A tyrosine on one of the target's helices, touched by both of the starting binder's contacting helices, was the landmark of this site. The target was a putative pyruvate, phosphate dikinase regulatory protein from Chloroflexota (possibly one domain of it), and the binder was a 91-residue miniprotein. Every structure and binding effect described here was computed, not measured.

Target: MASMAEAAPEQPIQPVYIVSGGVGASGELLTRTVLAQFAGIHAPVTVWPYTHEPGQVQEVVARAAQENALIVHTLVKPDLRRQLIDEAAAAQITSVDLVGPLMDQLTAVLQAEPLGQPGRYRTLFNSYFKRVEAIEFAVNHDDGKRVEDLIRAEIVLLGVSRVGKTPLSIYLSLQGWKVANIPLVSEVPLPAELADVPRERIVGLTIEPQQLLLHRRHRQRHLGIAEGAYADRQAIVEEIRAANHLFYSAGYAVVDITDKPIETSSEEVIAAVTRRLAAEVAL

Starting binder: SSKELREEIEEKLEELDELIDNSGDEDTEELVERAKKVIDEIIELLKKLLKEDNEDSDTPSLMKLAKTLSRVIRRFFDIVFDNNDDDDDDI

Predicted structure:
């Protein structure tokens, strides 16, 4: 950190800020490469990474005005880029856009709009590893296994036998979600570790009793299991009622999977988890 | 059918294994693109399988396929990207 006593170069020093929606490595490298063309000049370079919000842009420009810094930016979100350019101009701070001119030319040539997603190039490169971790997580946390690290789950599915927890867990994992599923079994308490999981991540699955009856009778015939409470209509009604009471009293989101394709159920689970998190942040 | 989908997934998993076994003879970028294509195909087949057989599917068999897929992809990335620096180059 430079102090007034430390700043004694041969010429006045104008700091350079690298502003990025990501880590800023590309902008920093290019800037330092260009600075190397100026013999005897030692401009301090500071990286402002993960610039995602308007308030962060306001802070960077205010700090640049305070220090008379030059801003070099690689922002891909159009609104943030425009905001930074406008606010820097209003503060009489020079700003250099390393990405916008290239993006504008490519937009015209390709006749396609850019995604505006910071770190998109690196994210695409690593997307399959994220899915591998999610698939492994779902396999290891199927049917109430490995509750000791349940807190790592991004989604926890609760439901009675044959509601469809496992196929839904796998489907969600193919999209990169770390999903655990926990069976609701009569007279068996839920794992104590579930209390440590934020309620917003917990989704109760429900189903019309008649459809569950059909699923269980099909499973029963497939395995040759004798008749009993597993496929008894009245026992199923009571089982589903008890599950729904649990979900309601605990304040868990509930998704009804009756007659829904798995992709629709998946979308509803994701929406329930992300909407509840968004609502809590807004408060 | 679900049996045909499972067989097709197994064939694609074998294709991915062969790409990995032959990786020393190929340009890394070409290998990665071919592997990504095969992985995408397997994922789409798994999604199709889950749509057709999701409620009474053979859960142990489904879990075996998922575990095999994750193992093969992980092995692929270990071979291709082992010892590389983990640079986050975000713009």
């Amino acid at each position: 950190m430079a102090s007034m006593a430390e700043a004694a170069p041969e010429q006045p020093i104008q700091p350079v800020y690298i502003v990025s929606g990501g880590v800023g490595a590309s902008g920093e490298l290019l800037t330092r490469t260009v600075l190397a063309q100026f013999a005897g000049i030692h401009a301090p370079v500071t990286v402002w990474p993960y610039t995602h919000e308007p308030g962060q842009v306001q802070e960077v420009v205010a700090r640049a005005a305070q220090e008379n810094a030059l801003i070099v930016h690689t922002l891909v979100k159009p609104d943030l880029r425009r905001q930074l350019i406008d606010e820097a101009a209003a503060a009489q701070i020079t700003s250099v856009d390393l990405v916008g001119p290239l993006m504008d030319q490519l937009t015209a040539v390709l006749q396609a709009e850019p995604l505006g997603q910071p770190g998109r190039y690196r994210t695409l490169f690593n997307s399959y590893f994220k899915r591998v971790e999610a698939i492994e997580f779902a396999v290891n946390h199927d049917d109430g296994k490995r509750v000791e690290d349940l807190i790592r789950a991004e989604i926890v599915l609760l439901g009675v036998s044959r509601v469809g927890k496992t196929p839904l867990s796998i489907y969600l994992s193919l999209q990169g979600w770390k999903v655990a599923n926990i069976p609701l079994v009569s007279e068996v308490p839920l794992p104590a570790e579930l209390a440590d999981v934020p309620r917003e991540r917990i989704v109760g699955l429900t189903i019309e009793p008649q459809q569950l009856l059909l699923h269980r009778r099909h499973r029963q015939r497939h395995l040759g299991i004798a008749e009993g409470a597993y496929a008894d209509r009245q026992a199923i009604v009571e089982e589903i009622r008890a599950a729904n009471h649990l979900f309601y009293s605990a304040g868990y989101a509930v998704v009804d999977i009756t007659d829904k394709p798995i992709e629709t159920s998946s979308e509803e689970v994701i929406a329930a988890v992300t909407r509840r998190l968004a609502a809590e942040v807004a408060l | 059918s679900s049996k045909e989908l499972r067989e097709e997934i197994e064939e694609k998993l074998e294709e991915l294994d062969e790409l990995i076994d032959n990786s020393g003879d190929e340009d890394t970028e070409e290998l990665v693109e071919r592997a990504k294509k095969v992985i995408d195909e397997i994922i789409e087949l798994l999604k199709k399988l889950l749509k057709e057989d999701n409620e009474d599917s053979d859960t142990p068999s489904l879990m075996k396929l998922a575990k095999t897929l994750s193992r093969v992809i992980r092995r692929f990335f270990d071979i291709v990207f082992d010892n590389n620096d983990d640079d986050d180059d975000d713009i």

The binder's second and third helices lay across that tyrosine, Tyr128, and a patch around target Ile170, while its acidic tail reached toward target Val23. This design was the first lead.

## Design 1: M63T, D88Y

Binder Met63 rested on target Val139, Asp142, Thr166 and Ile170, and Asp88 on target Val23. Predicted affinity was about the same, and neither mutation was kept. Thr63 retained only Val139, while Tyr88 moved to target Tyr121, perhaps offsetting the loss.

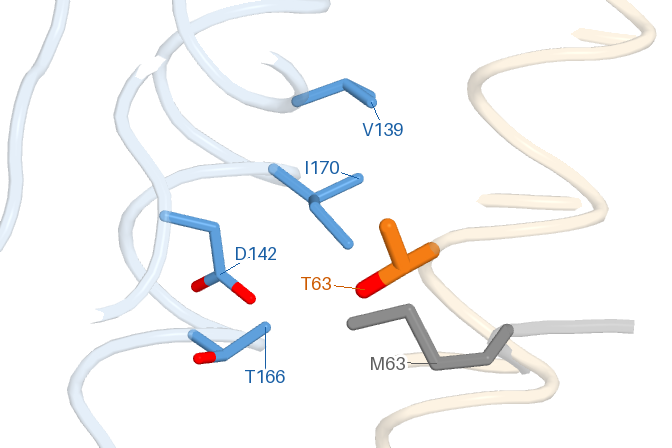
M63T, with the old side chain gray, the new one orange, and target Val139, Asp142, Thr166 and Ile170 blue. The close-ups each come from a single predicted structure, whose polar contacts are dashed; the discussion ignores those that don't recur across predictions.

## Design 2: D89T, D90I

In the binder's tail, Asp89 touched target Arg122, and Asp90 grazed the target's Val23 loop. The design scored level with the current lead and was set aside. Neither new residue found a steady partner, suggesting that these aspartates contributed little at this stage.

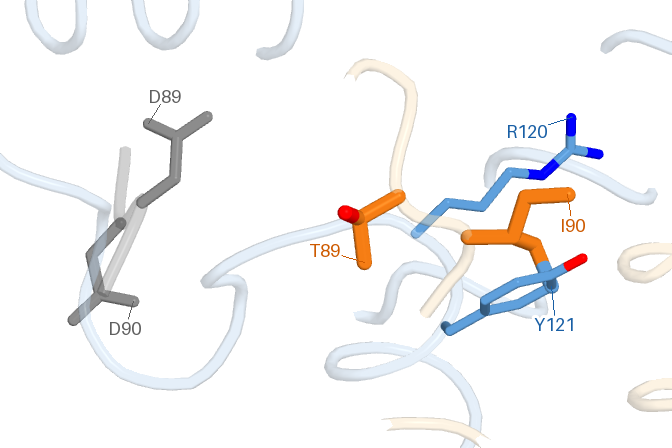
D89T and D90I with target Arg120 and Tyr121, the old binder overlaid on the new pose.

## Design 3: K36R, D40S, K67R

Binder Lys36 and Asp40 lay against target Tyr128, Asp40 also hydrogen-bonding to it, while Lys67 brushed target Val139. The mutations were predicted to weaken binding greatly and were dropped. Both arginines made only glancing contact, and Ser40 lost the tyrosine, probably being too short to preserve the hydrogen bond.

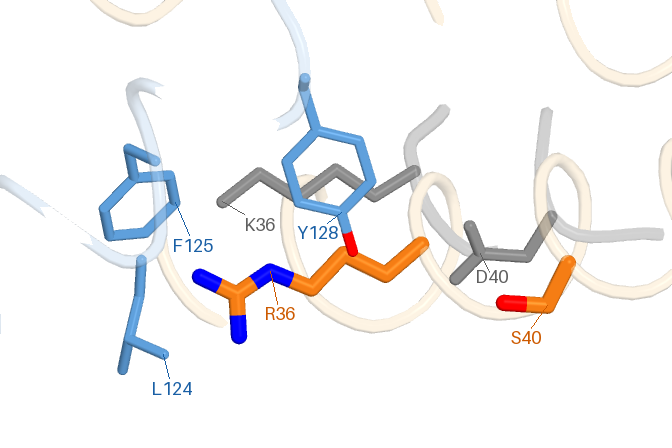
K36R and D40S with target Leu124, Phe125 and Tyr128.

## Design 4: D40I, R74N

Binder Asp40 bonded to target Tyr128, and Arg74 lay on target Val132 and formed a salt bridge with Glu136. This design scored far below the current lead. It could not be placed reliably on the target, so blaming the removal of these polar anchors remained an inference.

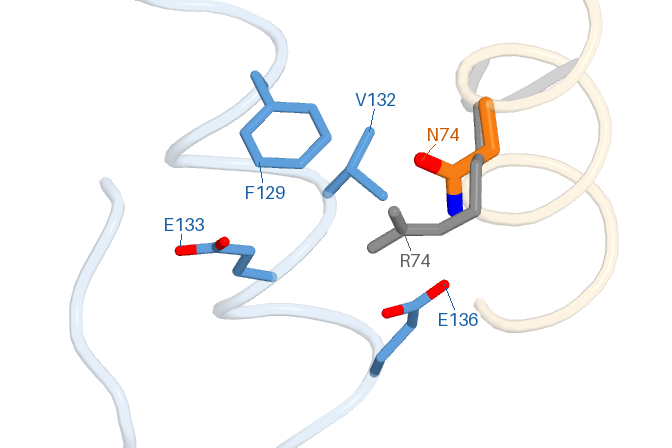
R74N overlaid on the earlier pose, with target Phe129, Val132, Glu133 and Glu136.

## Design 5: L50F, D90L, I91F

Binder Leu50 sat on target Pro167, Ile170 and Tyr171. In the tail, Asp90 skimmed the target's Val23 loop, and Ile91 met target Ser26, Val99 and the Gly119 backbone. Predicted affinity was much lower. Phe50 added target Ile262, Leu90 reached Ser26, and Phe91 met Gly22, Val76 and Val99, but binder Glu55, Leu62 and Met63 lost contacts. The extra bulk may have unseated them.

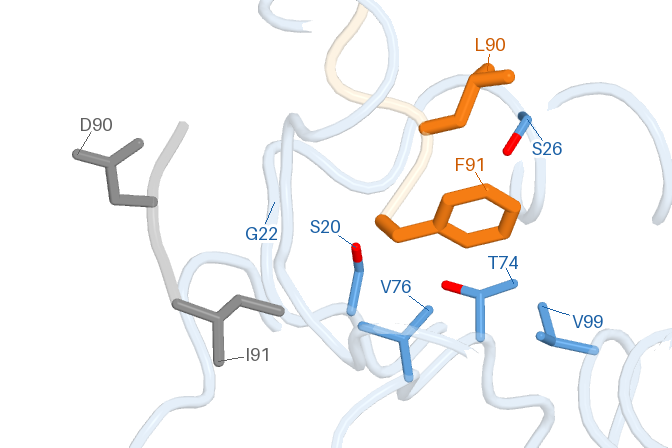
I91F and D90L with target Ser20, Gly22, Ser26, Thr74, Val76 and Val99, the old binder overlaid on the new pose.

## Design 6: L19I, K51S

Binder Leu19 had no steady target partner, whereas Lys51 formed a salt bridge with target Glu263. Predicted binding hardly moved, and the start remained the current lead. Ser51 only grazed target Ile262, so the bridge appeared dispensable.

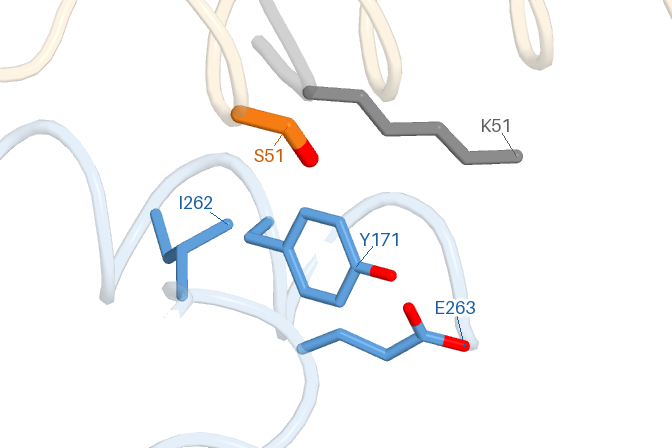
K51S with target Tyr171, Ile262 and Glu263.

## Design 7: L50A, S70A

Binder Leu50 covered target Pro167, Ile170 and Tyr171, and Ser70 touched target Ile135. The pair was predicted to strengthen binding, and this design became the current lead. Ala50 kept only Tyr171, while Ala70 contacted target Val132 as well as Ile135. Alanine favors helices and plausibly suited these nonpolar neighbors better than serine. A smaller residue at 50 may also have eased the fit, though neither mutation was tested alone.

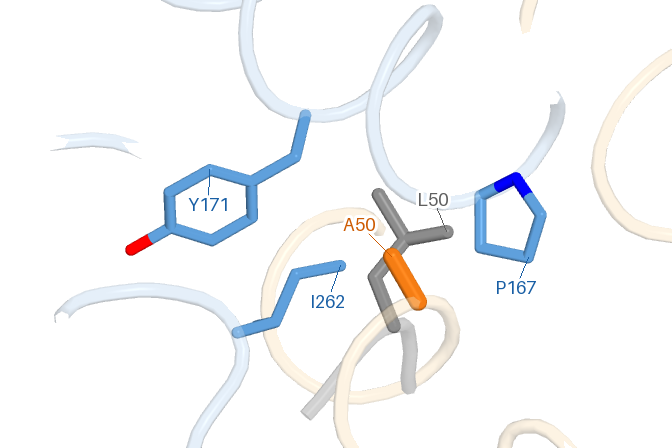
L50A with target Pro167, Tyr171 and Ile262, the old binder overlaid on the new pose.

## Design 8: A66N, R74Y

Binder Ala66 lightly touched target Ile135 and Ile170, and Arg74 lay along target Phe129 and Val132 while pairing with Glu136. The result was expected to be a far weaker binder. No dependable pose emerged, but losing the charge pair or putting an amide beside two isoleucines could each have been costly.

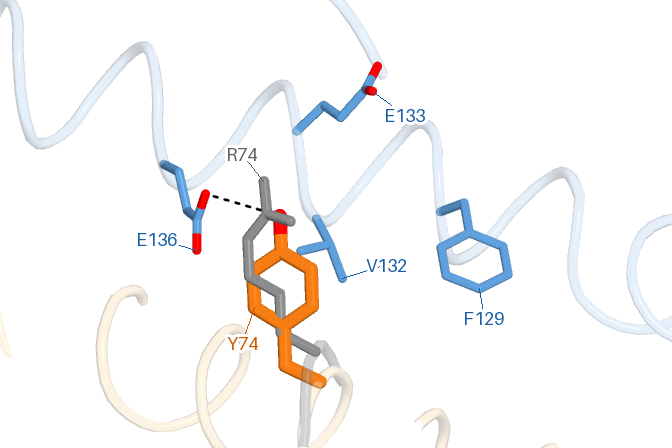
R74Y with target Phe129, Val132, Glu133 and Glu136.

## Design 9: K36R, I91V

Binder Lys36 leaned on target Tyr128, and Ile91 on target Thr74 and Val76. Predicted affinity was essentially unchanged, and the current lead stood. Both conservative replacements kept those contacts, hinting that K36R was not the main problem in design 3.

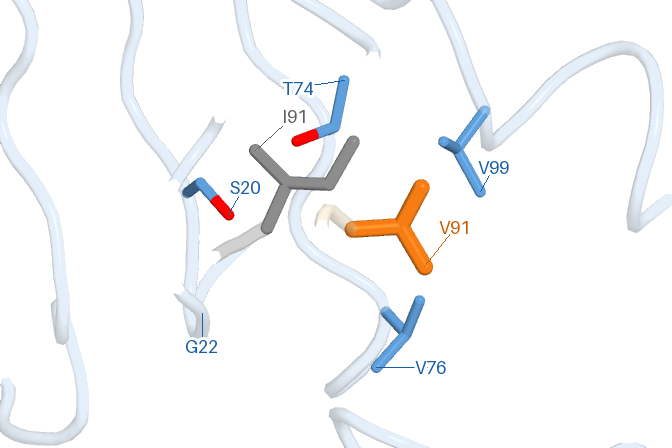
I91V with target Ser20, Gly22, Thr74, Val76 and Val99.

## Design 10: E29K, L62M

Binder Glu29 formed a salt bridge with target Arg120, and Leu62 nestled against target Pro167 and Ile170. These mutations were predicted to diminish binding sharply. Met62 kept both partners, but Lys29 had none, making charge reversal near the arginine the likelier cause.

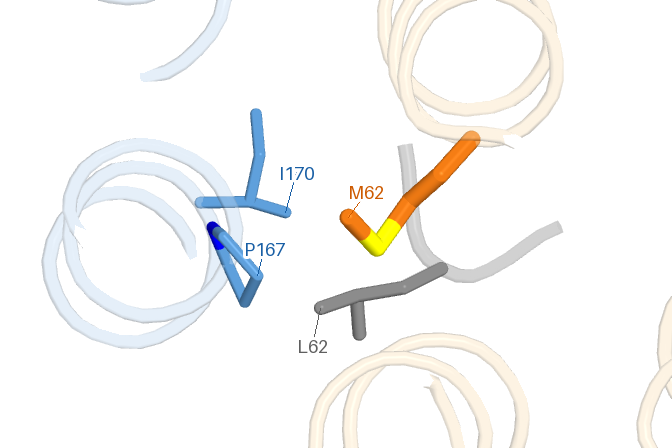
L62M with target Pro167 and Ile170.

## Design 11: E29D, I43F

Binder Glu29 paired with target Arg120, while Ile43 scarcely reached target Arg131 and Leu174. The design scored above the current lead and replaced it. Asp29 preserved the salt bridge and added a hydrogen bond to target Tyr121, and Phe43 pressed against target Tyr128, Arg131 and Leu174. The ring probably filled space that isoleucine had left open, although either mutation could have supplied the gain.

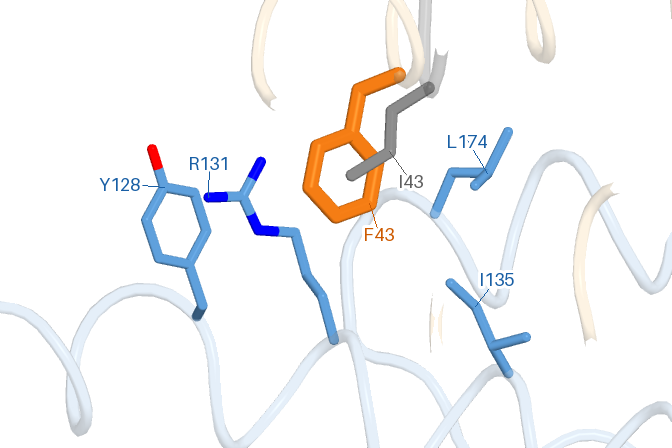
I43F with target Tyr128, Arg131, Ile135 and Leu174.

## Design 12: I39T, F77L

Binder Ile39 touched target Tyr128, and Phe77 spanned target Leu124, Phe125 and Tyr128. Predicted affinity was lower. Thr39 still met the tyrosine, Leu77 traded Leu124 for target Phe129, and binder Asp29 lost its salt bridge and hydrogen bond. Smaller side chains may have let the helices shift on this aromatic surface.

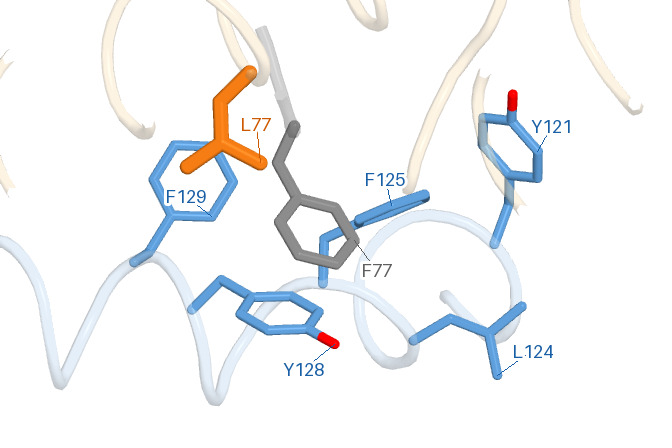
F77L with target Tyr121, Leu124, Phe125, Tyr128 and Phe129.

## Design 13: K47F, D56G, M63L

Binder Lys47 lay on target Tyr171 and Leu174, Asp56 on target Arg162, and Met63 on target Val139, Asp142, Thr166 and Ile170. Together the mutations were predicted to boost binding, and all entered the current lead. Phe47 added target Gln175, Gly56 preserved a backbone hydrogen bond to Arg162, and Leu63 kept all of methionine's partners. A ring probably suited the tyrosine and leucine better than lysine did, and glycine may have relaxed the binder's loop, but the contributions could not be separated.

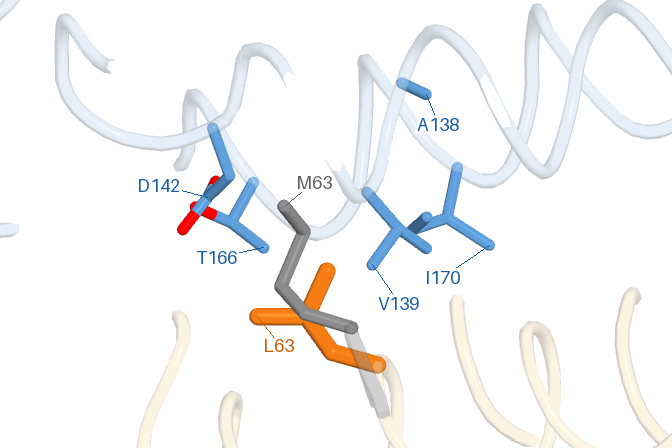
M63L with target Ala138, Val139, Asp142, Thr166 and Ile170.

## Design 14: R74Y, D90K

Binder Arg74 still paired with target Glu136, and Asp90 by now hydrogen-bonded to target Ser20 and the stretch from Val23 to Ser26. This design was expected to be a weaker binder. Tyr74 replaced the salt bridge with a hydrogen bond, and Lys90 made no lasting contact. Both losses may have mattered: backbone amides at the start of a helix, as at target Ala25 and Ser26, generally favor a carboxylate over lysine.

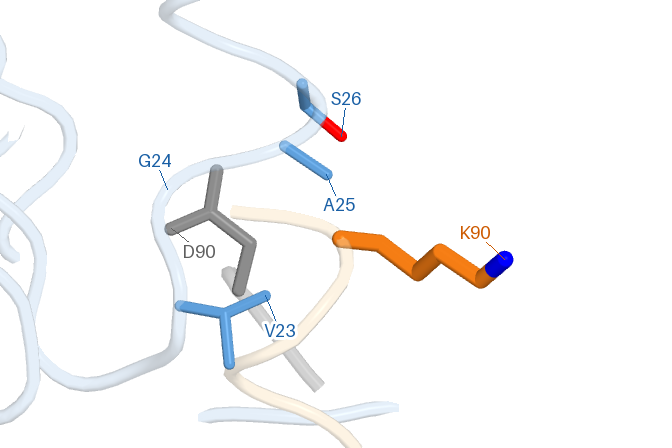
D90K with target Val23, Gly24, Ala25 and Ser26.

## Design 15: N84S, D89S

Binder Asn84 touched target Tyr121, and Asp89 bonded to the backbone of target Val23 and Gly119. The design scored about even with the current lead and was not adopted. Ser84 kept the tyrosine while Ser89 made only faint contacts, again suggesting that position 89 was tolerant.

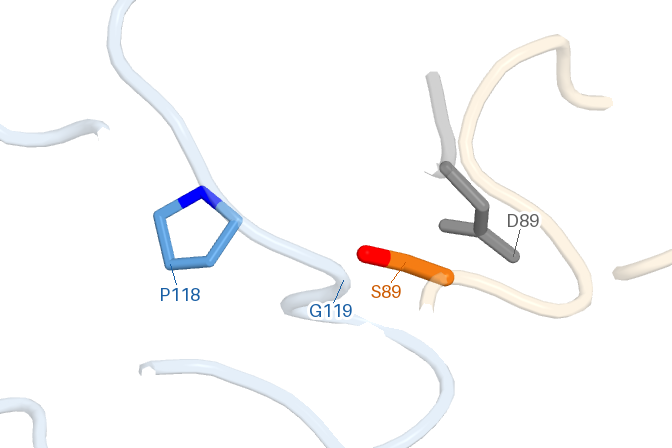
D89S with target Pro118 and Gly119, the old binder overlaid on the new pose.

## Design 16: K36A, D85E

Binder Lys36 rested on target Leu124, and Asp85 brushed target Tyr50. Predicted binding held steady, and neither mutation was retained. Ala36 hydrogen-bonded through its backbone to target Tyr128, and Glu85 had no steady partner, so neither original side chain seemed essential.

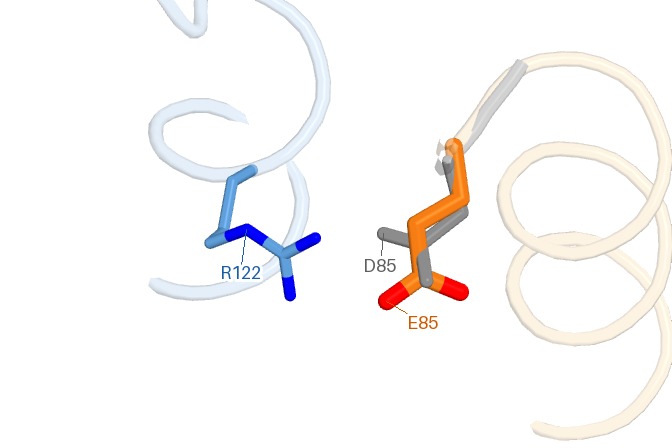
D85E with target Arg122, the old binder overlaid on the new pose.

## The final lead and the target's preferences

Design 13 was the best overall, carrying E29D, I43F, K47F, L50A, D56G, M63L and S70A. It scored far above the start, and its interface was predicted with confidence.

Final binder: SSKELREEIEEKLEELDELIDNSGDEDTDELVERAKKVIDEIFELLFKLAKEDNEGSDTPSLLKLAKTLARVIRRFFDIVFDNNDDDDDDI

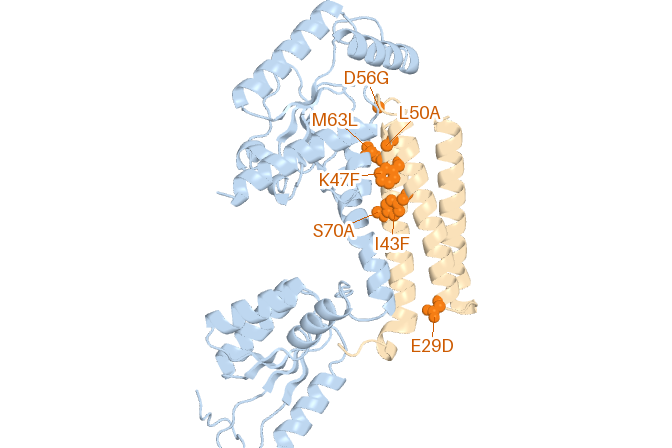
The final complex, with the target pale blue, the binder pale orange and side chains that differ from the start as orange spheres.

Although mutations always came in groups, the predictions favored a broad nonpolar face on the binder. Phe43 and Phe77 met target Tyr128, Phe47 covered target Tyr171 and Leu174, and Leu62 and Leu63 lay on target Ile170, with small alanines at binder positions 50 and 70. The favored polar residues were an acid at 29 near target Arg120 and Tyr121, Asp40 for target Tyr128, Arg74 for target Glu136 and, once the tail had settled, Asp90 at target Ala25 and Ser26.

Binder positions 36, 51 and 89 appeared forgiving. The predictions disfavored designs that put lysine at 29 or 90, replaced Asp40 or Arg74, shrank 39 and 77 together, or added bulk at 50 and in the tail.